# Fitting a minibinder to a four-helix bundle protein

How does a small protein grip an oily patch surrounded by negative charge? That was the problem posed by our target, a four-helix bundle protein from Bacteroidota. Its site offered the aromatic rings of Phe76, Trp77 and Phe80, with Ala83 and Leu84 alongside, bordered by acids including Glu29, Asp72, Glu73, Glu79 and Asp100. Burying nonpolar surface is generally favorable, but taking water away from a carboxylate has a price.

The target sequence was: MNIDELKVRYKNWAISVILLTRKLPNEPEFKAARNQIVRSTPSTAANYRAACRGKSTPDFINKLKIVEEELDETMFWLEFIVALLPDIRTDMVPIYKEADELLSITVSSIKTARKNGK

The starting binder, 93 residues long, was: MVEALYELLMQLIFEVSKKYRKRAKAPARSRLAPMMAAVAKAIRRYKEKGGKEELEEIKKLLEDLKKEVEKEPELKRIVEKMIKLVEEEIAKH

Modelled complex:
């Protein structure tokens, strides 16, 4: 899997999460979750692209650690949403599964960079 | 009161999301997420019905949550503020 394919996967995943938030009710707890997801989800895709432009191994690793943290934060809010609104589970499952795969890829990329950069 | 309670709950959820980011912390996160969601649902029932029974439900859920975060001072402090708000509202009736 190449870098250009991964950039597209992170972006498409981010779009799918944002579109999912459009299905949420307008109650305060859902508005709060939506607000956090709208911040964290695009941040994952943007930081992955920034990592790919990194000029050094430490910079690459630092950017990917941000991607890891934002992915994990987004996954938490998705879990919270499903607990609030179980009916959305069918729509949520593929989005959560892609997030988990991207998180695994992010962690593996960090491990590889650490091995190769020292 | 309802707005203040929601604000504290959102603060709590945010702090939990930050504290339990790593996969190794996922079991604690998986226990806390539905507990906090149950509190949110109970606050909504109170907003709709306004009864003392709904306030007692919120208090019970918050006491359970307090036990779960007992060893986490920052989280515990937020939950205690929520309990105090609910107790003050219960005392009005």
């Amino acid at each position: 899997m190449n870098i250009d394919e991964l950039k597209v996967r992170y972006k498409n995943w981010a779009i799918s999460v944002i579109l999912l938030t459009r299905k949420l009710p307008n109650e305060p707890e859902f508005k709060a979750a939506r607000n956090q997801i709208v911040r964290s989800t695009p941040s994952t895709a943007a930081n992955y692209r920034a990592a790919c432009r990194g000029k050094s191994t430490p910079d690459f690793i630092n950017k990917l650690k941000i991607v890891e943290e934002e992915l994990d934060e987004t996954m938490f809010w998705l879990e919270f949403i499903v607990a609030l609104l179980p009916d959305i589970r069918t729509d949520m499952v593929p989005i959560y599964k892609e997030a988990d795969e991207l998180l695994s890829i992010t962690v593996s990329s960090i491990k590889t960079a650490r091995k190769n950069g020292k | 009161m309802v707005e203040a309670l929601y604000e504290l709950l959102m603060q709590l959820i945010f702090e939990v999301s930050k504290k339990y980011r790593k996969r190794a912390k996922a079991p604690a996160r998986s226990r806390l997420a539905p507990m906090m969601a149950a509190v949110a649902k109970a606050i909504r029932r109170y907003k709709e019905k306004g009864g003392k029974e709904e306030l007692e439900e919120i208090k019970k859920l918050l006491e359970d949550l307090k036990k779960e975060v007992e060893k986490e001072p920052e989280l515990k402090r937020i939950v205690e503020k929520m309990i105090k708000l609910v107790e003050e509202e219960i005392a009005k009736h």

Every structure and outcome here was computed, with no affinity measurement behind it. Each mutant was built from, and compared with, the best sequence up to that point, which I will call the working design.

## 1. Lysine in place of Tyr6

With lysine in place of Tyr6, the target was predicted to be engaged far worse than by the starting design. The tyrosine, on the binder's first helix, had rested against the target's Pro28, and the mutant could not be placed reliably. Aromatic rings sit well against proline, and a flexible, charged chain was presumably a poor substitute.

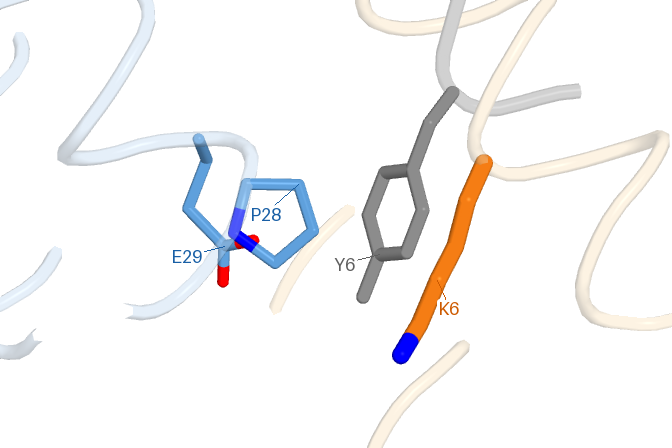
Lysine in place of Tyr6 near target Pro28 and Glu29, with the old side chain gray, the new one orange and target residues blue. Here and below, any dashes link polar atoms that lie close in one sampled model; a bond that most other predictions lack is treated as absent in the text.

## 2. Phenylalanine in place of Arg29

Phenylalanine in place of Arg29 was expected to impair binding severely. From the binder's second helix, arginine had formed salt bridges with the target's Asp72 and Glu79 while lying against its Phe76. No trustworthy arrangement emerged for the mutant. A phenyl ring might have suited that aromatic neighbor, but it had nothing to offer the acids.

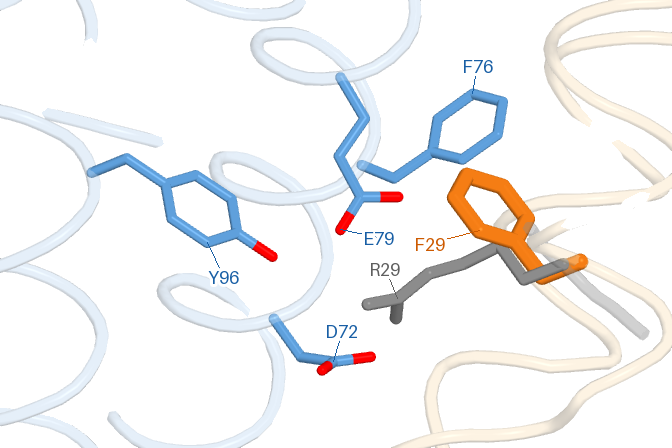
Phenylalanine in place of Arg29, overlaid on the earlier design's pose, with target Asp72, Phe76, Glu79 and Tyr96.

## 3. Histidine in place of Val16, tyrosine in place of Ala40

For modelled binding, histidine in place of Val16 together with tyrosine in place of Ala40 was very harmful. The first-helix valine had only grazed the target's Phe76, while the second-helix alanine had sat against its Glu29. The mutant's position was uncertain. Tyrosine may have been too bulky for the space, but neither change was tested alone.

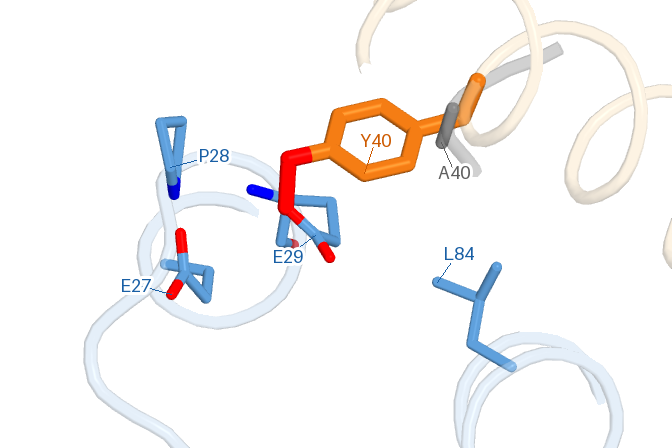
Tyrosine in place of Ala40, with target Glu27, Pro28, Glu29 and Leu84.

## 4. Glutamate in place of Ala37

With glutamate in place of Ala37, the predicted hold on the target was weaker than the working design's. This second-helix alanine had nestled among the target's Phe80, Ala83 and Leu84. The new contacts could not be established, though pushing a larger, charged group into that nonpolar spot was a plausible cost.

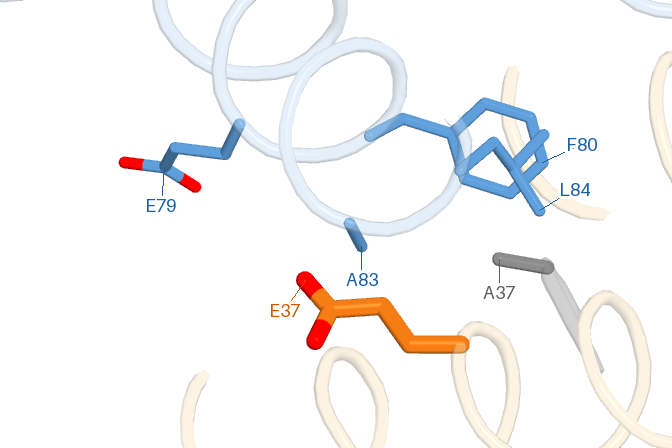
Glutamate in place of Ala37, with target Glu79, Phe80, Ala83 and Leu84.

## 5. Serine in place of Ala37, glutamate in place of Ala91

Serine in place of Ala37, combined with glutamate in place of Ala91, was predicted to weaken binding greatly. The binder's Ala91, on the fourth helix, had made no lasting contact with the target, and the mutant found no convincing fit. Even a small hydroxyl may have been unwelcome beside the target's Phe80 and Leu84, although an indirect effect from the fourth helix remained possible.

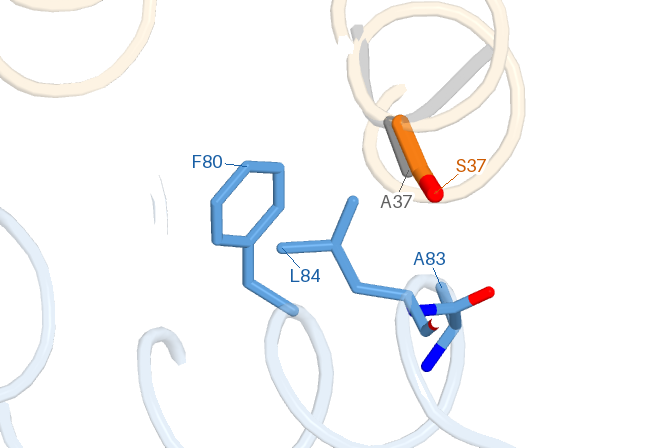
Serine in place of Ala37, with target Phe80, Ala83 and Leu84.

## 6. Arginine in place of Ile13, tryptophan in place of Phe14

For computed binding, arginine in place of Ile13 plus tryptophan in place of Phe14 was highly damaging. On the binder's first helix, isoleucine had covered the target's Phe76, Trp77 and Phe80, and phenylalanine had met its Gln36. No dependable complex resulted. A charge facing the aromatic patch seemed the likelier problem, but the larger ring could also have contributed.

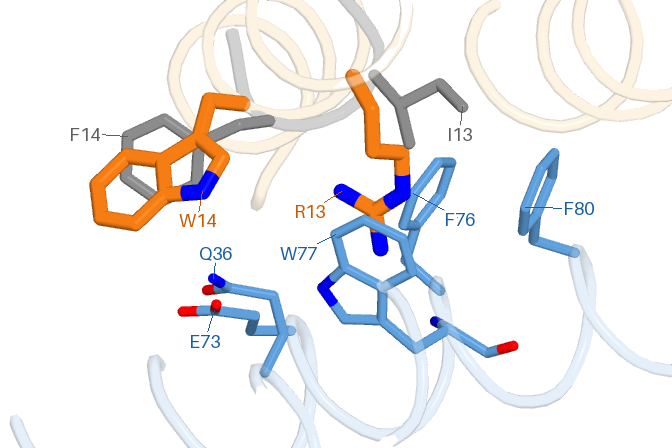
Arginine in place of Ile13 and tryptophan in place of Phe14, overlaid on the earlier design's pose, with target Gln36, Glu73, Phe76, Trp77 and Phe80.

## 7. Tryptophan in place of Arg29

With tryptophan in place of Arg29, modelled engagement fell far below that of the working design. The mutant's placement was unresolved. Like phenylalanine, tryptophan could not replace the salt bridges to the target's Asp72 and Glu79, suggesting that extra ring surface did not compensate for lost charge.

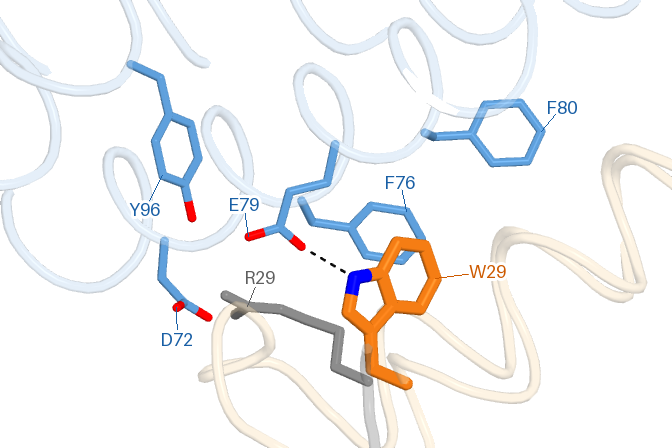
Tryptophan in place of Arg29, with target Asp72, Phe76, Glu79, Phe80 and Tyr96.

## 8. Arginine in place of Tyr6

Arginine in place of Tyr6 was expected to impair binding. Again the ring against the target's Pro28 was gone, and no clear binding geometry remained. The setback was smaller than with lysine, perhaps because arginine's flat end partly imitated a ring. The starting sequence was still the working design.

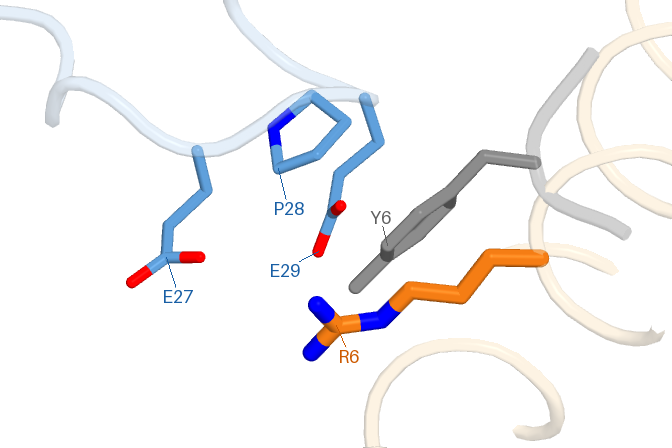
Arginine in place of Tyr6, with target Glu27, Pro28 and Glu29.

## 9. Histidine in place of Lys41

For predicted binding, histidine in place of Lys41 was beneficial. The second-helix lysine had leaned on the target's Leu84 and hydrogen-bonded to the backbone of its Ala83. Histidine kept the leucine contact and moved the hydrogen bond to that leucine's backbone. A compact ring may have done this job with less flexibility to surrender. This mutant became the working design.

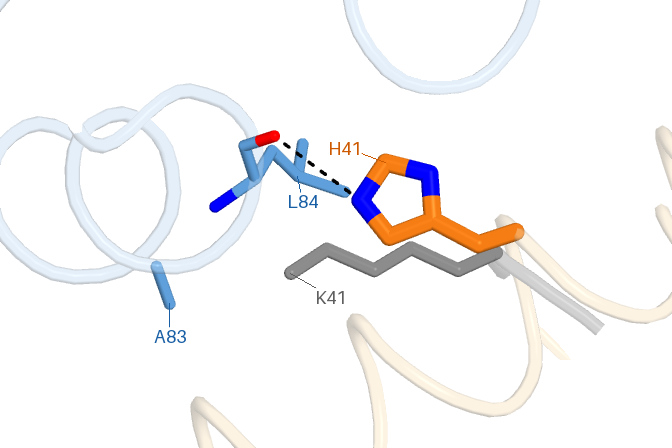
Histidine in place of Lys41, with target Ala83 and Leu84.

## 10. Arginine in place of Ala26, isoleucine in place of Ser30

With arginine in place of Ala26 and isoleucine in place of Ser30, the target was predicted to be engaged better than by the working design. Neither second-helix position had previously touched it consistently. Now arginine formed a salt bridge with the target's Asp100, isoleucine lay against its Glu79, and the binder's Phe14 picked up contacts with target Gln36 and Trp77. The broader interface plausibly explained the gain, though the credit could not be divided. Both changes were kept.

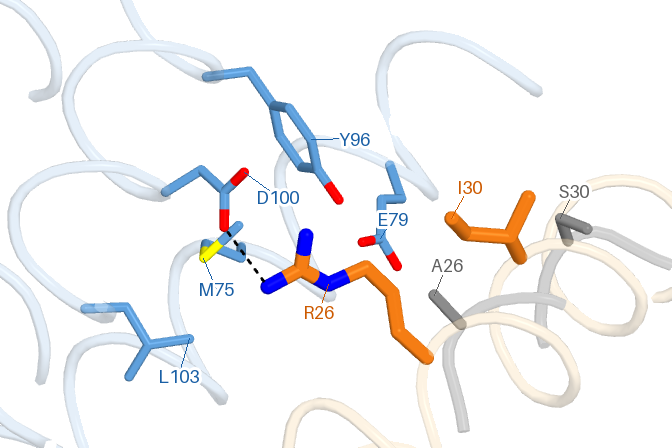
Arginine in place of Ala26 and isoleucine in place of Ser30, with target Met75, Glu79, Tyr96, Asp100 and Leu103.

## 11. Aspartate in place of Ser17

Aspartate in place of Ser17 was expected to improve binding. Like serine, this first-helix aspartate touched the target's Phe76 and Trp77, but it also brought negative charge close to its Glu73. Elsewhere, the binder's Arg21 gained a salt bridge to target Glu69, while target Asp72 lost a backbone hydrogen bond with binder Lys22 and a salt bridge with binder Arg29. These mixed contacts did not explain the improvement. The change was carried forward.

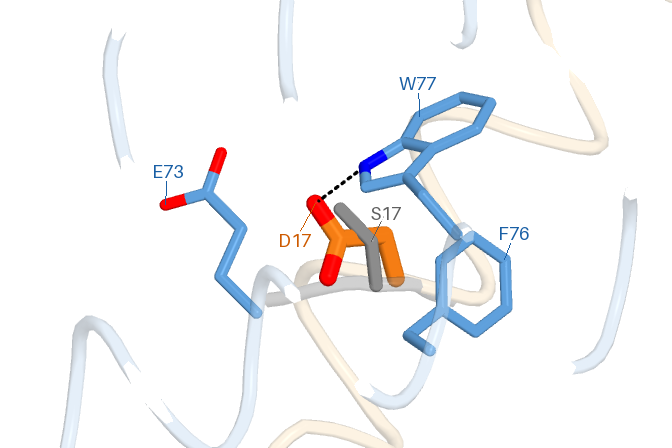
Aspartate in place of Ser17, with target Glu73, Phe76 and Trp77.

## 12. Phenylalanine in place of Met10

For modelled binding, phenylalanine in place of Met10 was essentially inconsequential. In the working design, this first-helix methionine had touched the target's Glu29, and the ring reached its Pro28 and Ala32 as well. The binder's Tyr6 and Ala40 also regained contact with target Pro28 and Glu29, respectively. More contact brought no evident advantage, so methionine stayed.

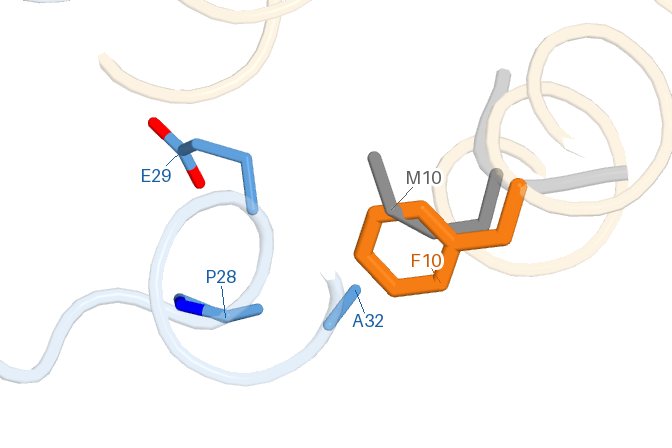
Phenylalanine in place of Met10, with target Pro28, Glu29 and Ala32.

## 13. Phenylalanine in place of Met10, leucine in place of Ile13, glutamate in place of Pro34

With phenylalanine in place of Met10, leucine in place of Ile13 and glutamate in place of Pro34, computed engagement surpassed the working design's. Phenylalanine again spanned the target's Pro28, Glu29 and Ala32, and leucine covered the same aromatic patch as isoleucine. Glutamate merely brushed the target's Ala83, where proline had rested. Among other shifts, binder Ala33 met target Phe80, and binder Arg29 recovered its salt bridge to target Asp72, while some packing by the binder's arginines was lost.

Since phenylalanine alone had made little difference, one or both companions apparently mattered. Removing proline could have steadied the second helix, and leucine generally favors helices more than isoleucine does, but neither was isolated. All three changes entered the working design.

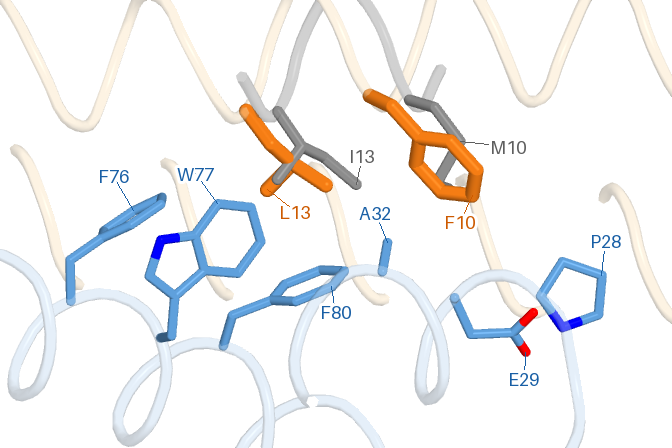
Leucine in place of Ile13 and phenylalanine in place of Met10, with target Pro28, Glu29, Ala32, Phe76, Trp77 and Phe80.

## 14. Glutamate in place of Phe10, serine in place of Leu13, tyrosine in place of Arg29

Glutamate in place of Phe10, serine in place of Leu13 and tyrosine in place of Arg29 were together predicted to weaken binding sharply. The mutant had no reliable docking position. Judging from the old contacts, it would have put an acid beside the target's Glu29, uncovered the aromatic patch and given up the salt bridges to its Asp72 and Glu79. Any of these could have hurt.

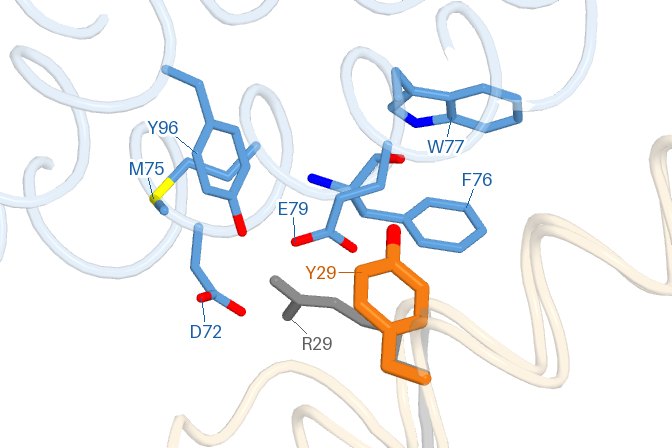
Tyrosine in place of Arg29, overlaid on the earlier design's pose, with target Asp72, Met75, Phe76, Trp77, Glu79 and Tyr96.

## 15. Valine in place of Ala28

For predicted binding, valine in place of Ala28 made no appreciable difference. Neither side chain at this second-helix position kept up contact with the target, which probably explained the tolerance. The working design retained alanine.

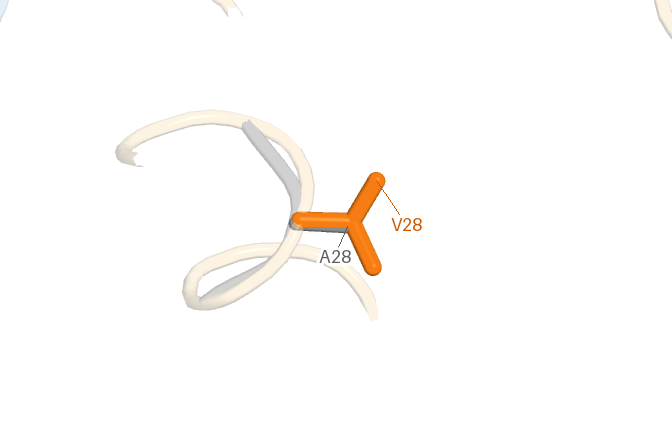
Valine in place of Ala28, with no target residue near enough to be drawn.

## 16. Tyrosine in place of Arg29

With tyrosine in place of Arg29, the target was expected to be held far less well than by the working design. No credible bound arrangement emerged. Tyrosine's hydroxyl could in principle have hydrogen-bonded to the target's Asp72 or Glu79, but it apparently could not stand in for a positive charge. Arginine stayed.

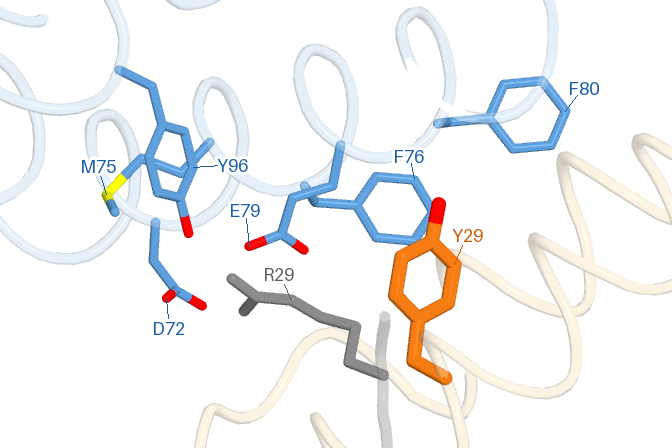
Tyrosine in place of Arg29, with target Asp72, Met75, Phe76, Glu79, Phe80 and Tyr96.

## What the predictions favored

The best design overall was mutant 13, with the sequence: MVEALYELLFQLLFEVDKKYRKRAKRPARIRLAEMMAAVAHAIRRYKEKGGKEELEEIKKLLEDLKKEVEKEPELKRIVEKMIKLVEEEIAKH

It differed from the start by carrying Phe10, Leu13, Asp17, Arg26, Ile30, Glu34 and His41. Its predicted binding was far better, and its interface was modelled with confidence.

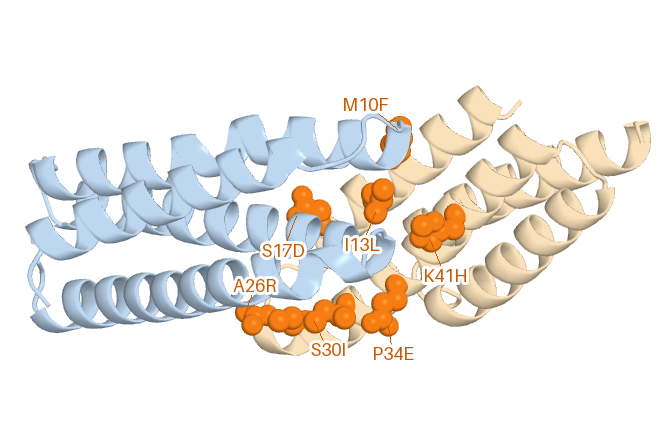
The whole final complex, with the target pale blue, the binder pale orange and side chains differing from the start as orange spheres.

So what did this target want? The predictions favored a nonpolar center, with binder Leu13 over the target's Phe76, Trp77 and Phe80, and the small binder Ala37 against its Phe80, Ala83 and Leu84. Nearby, they favored the binder's aromatic Tyr6 on target Pro28, accepted phenylalanine or methionine at binder position 10, and preferred histidine to lysine at position 41.

Along the acidic border, the favored design used arginines: binder Arg29 paired with target Asp72 and Glu79, and likewise Arg21 with Glu69 and Glu73, Arg23 and Arg26 with Asp100, and Arg44 with Glu27 and Glu29. Only Arg29 was probed on its own, and the binder's Asp17 showed that charge matching was not the whole story.

The clearest things to avoid in the binder were an aromatic ring at position 29, a positive charge at 6 and an acid at 37. Polar groups at 13 and bulk at 40 were also suspect, though tested only alongside other changes. Overall, the predictions favored covering the oily patch with well-fitted nonpolar side chains and reaching the surrounding acids with long, positively charged ones.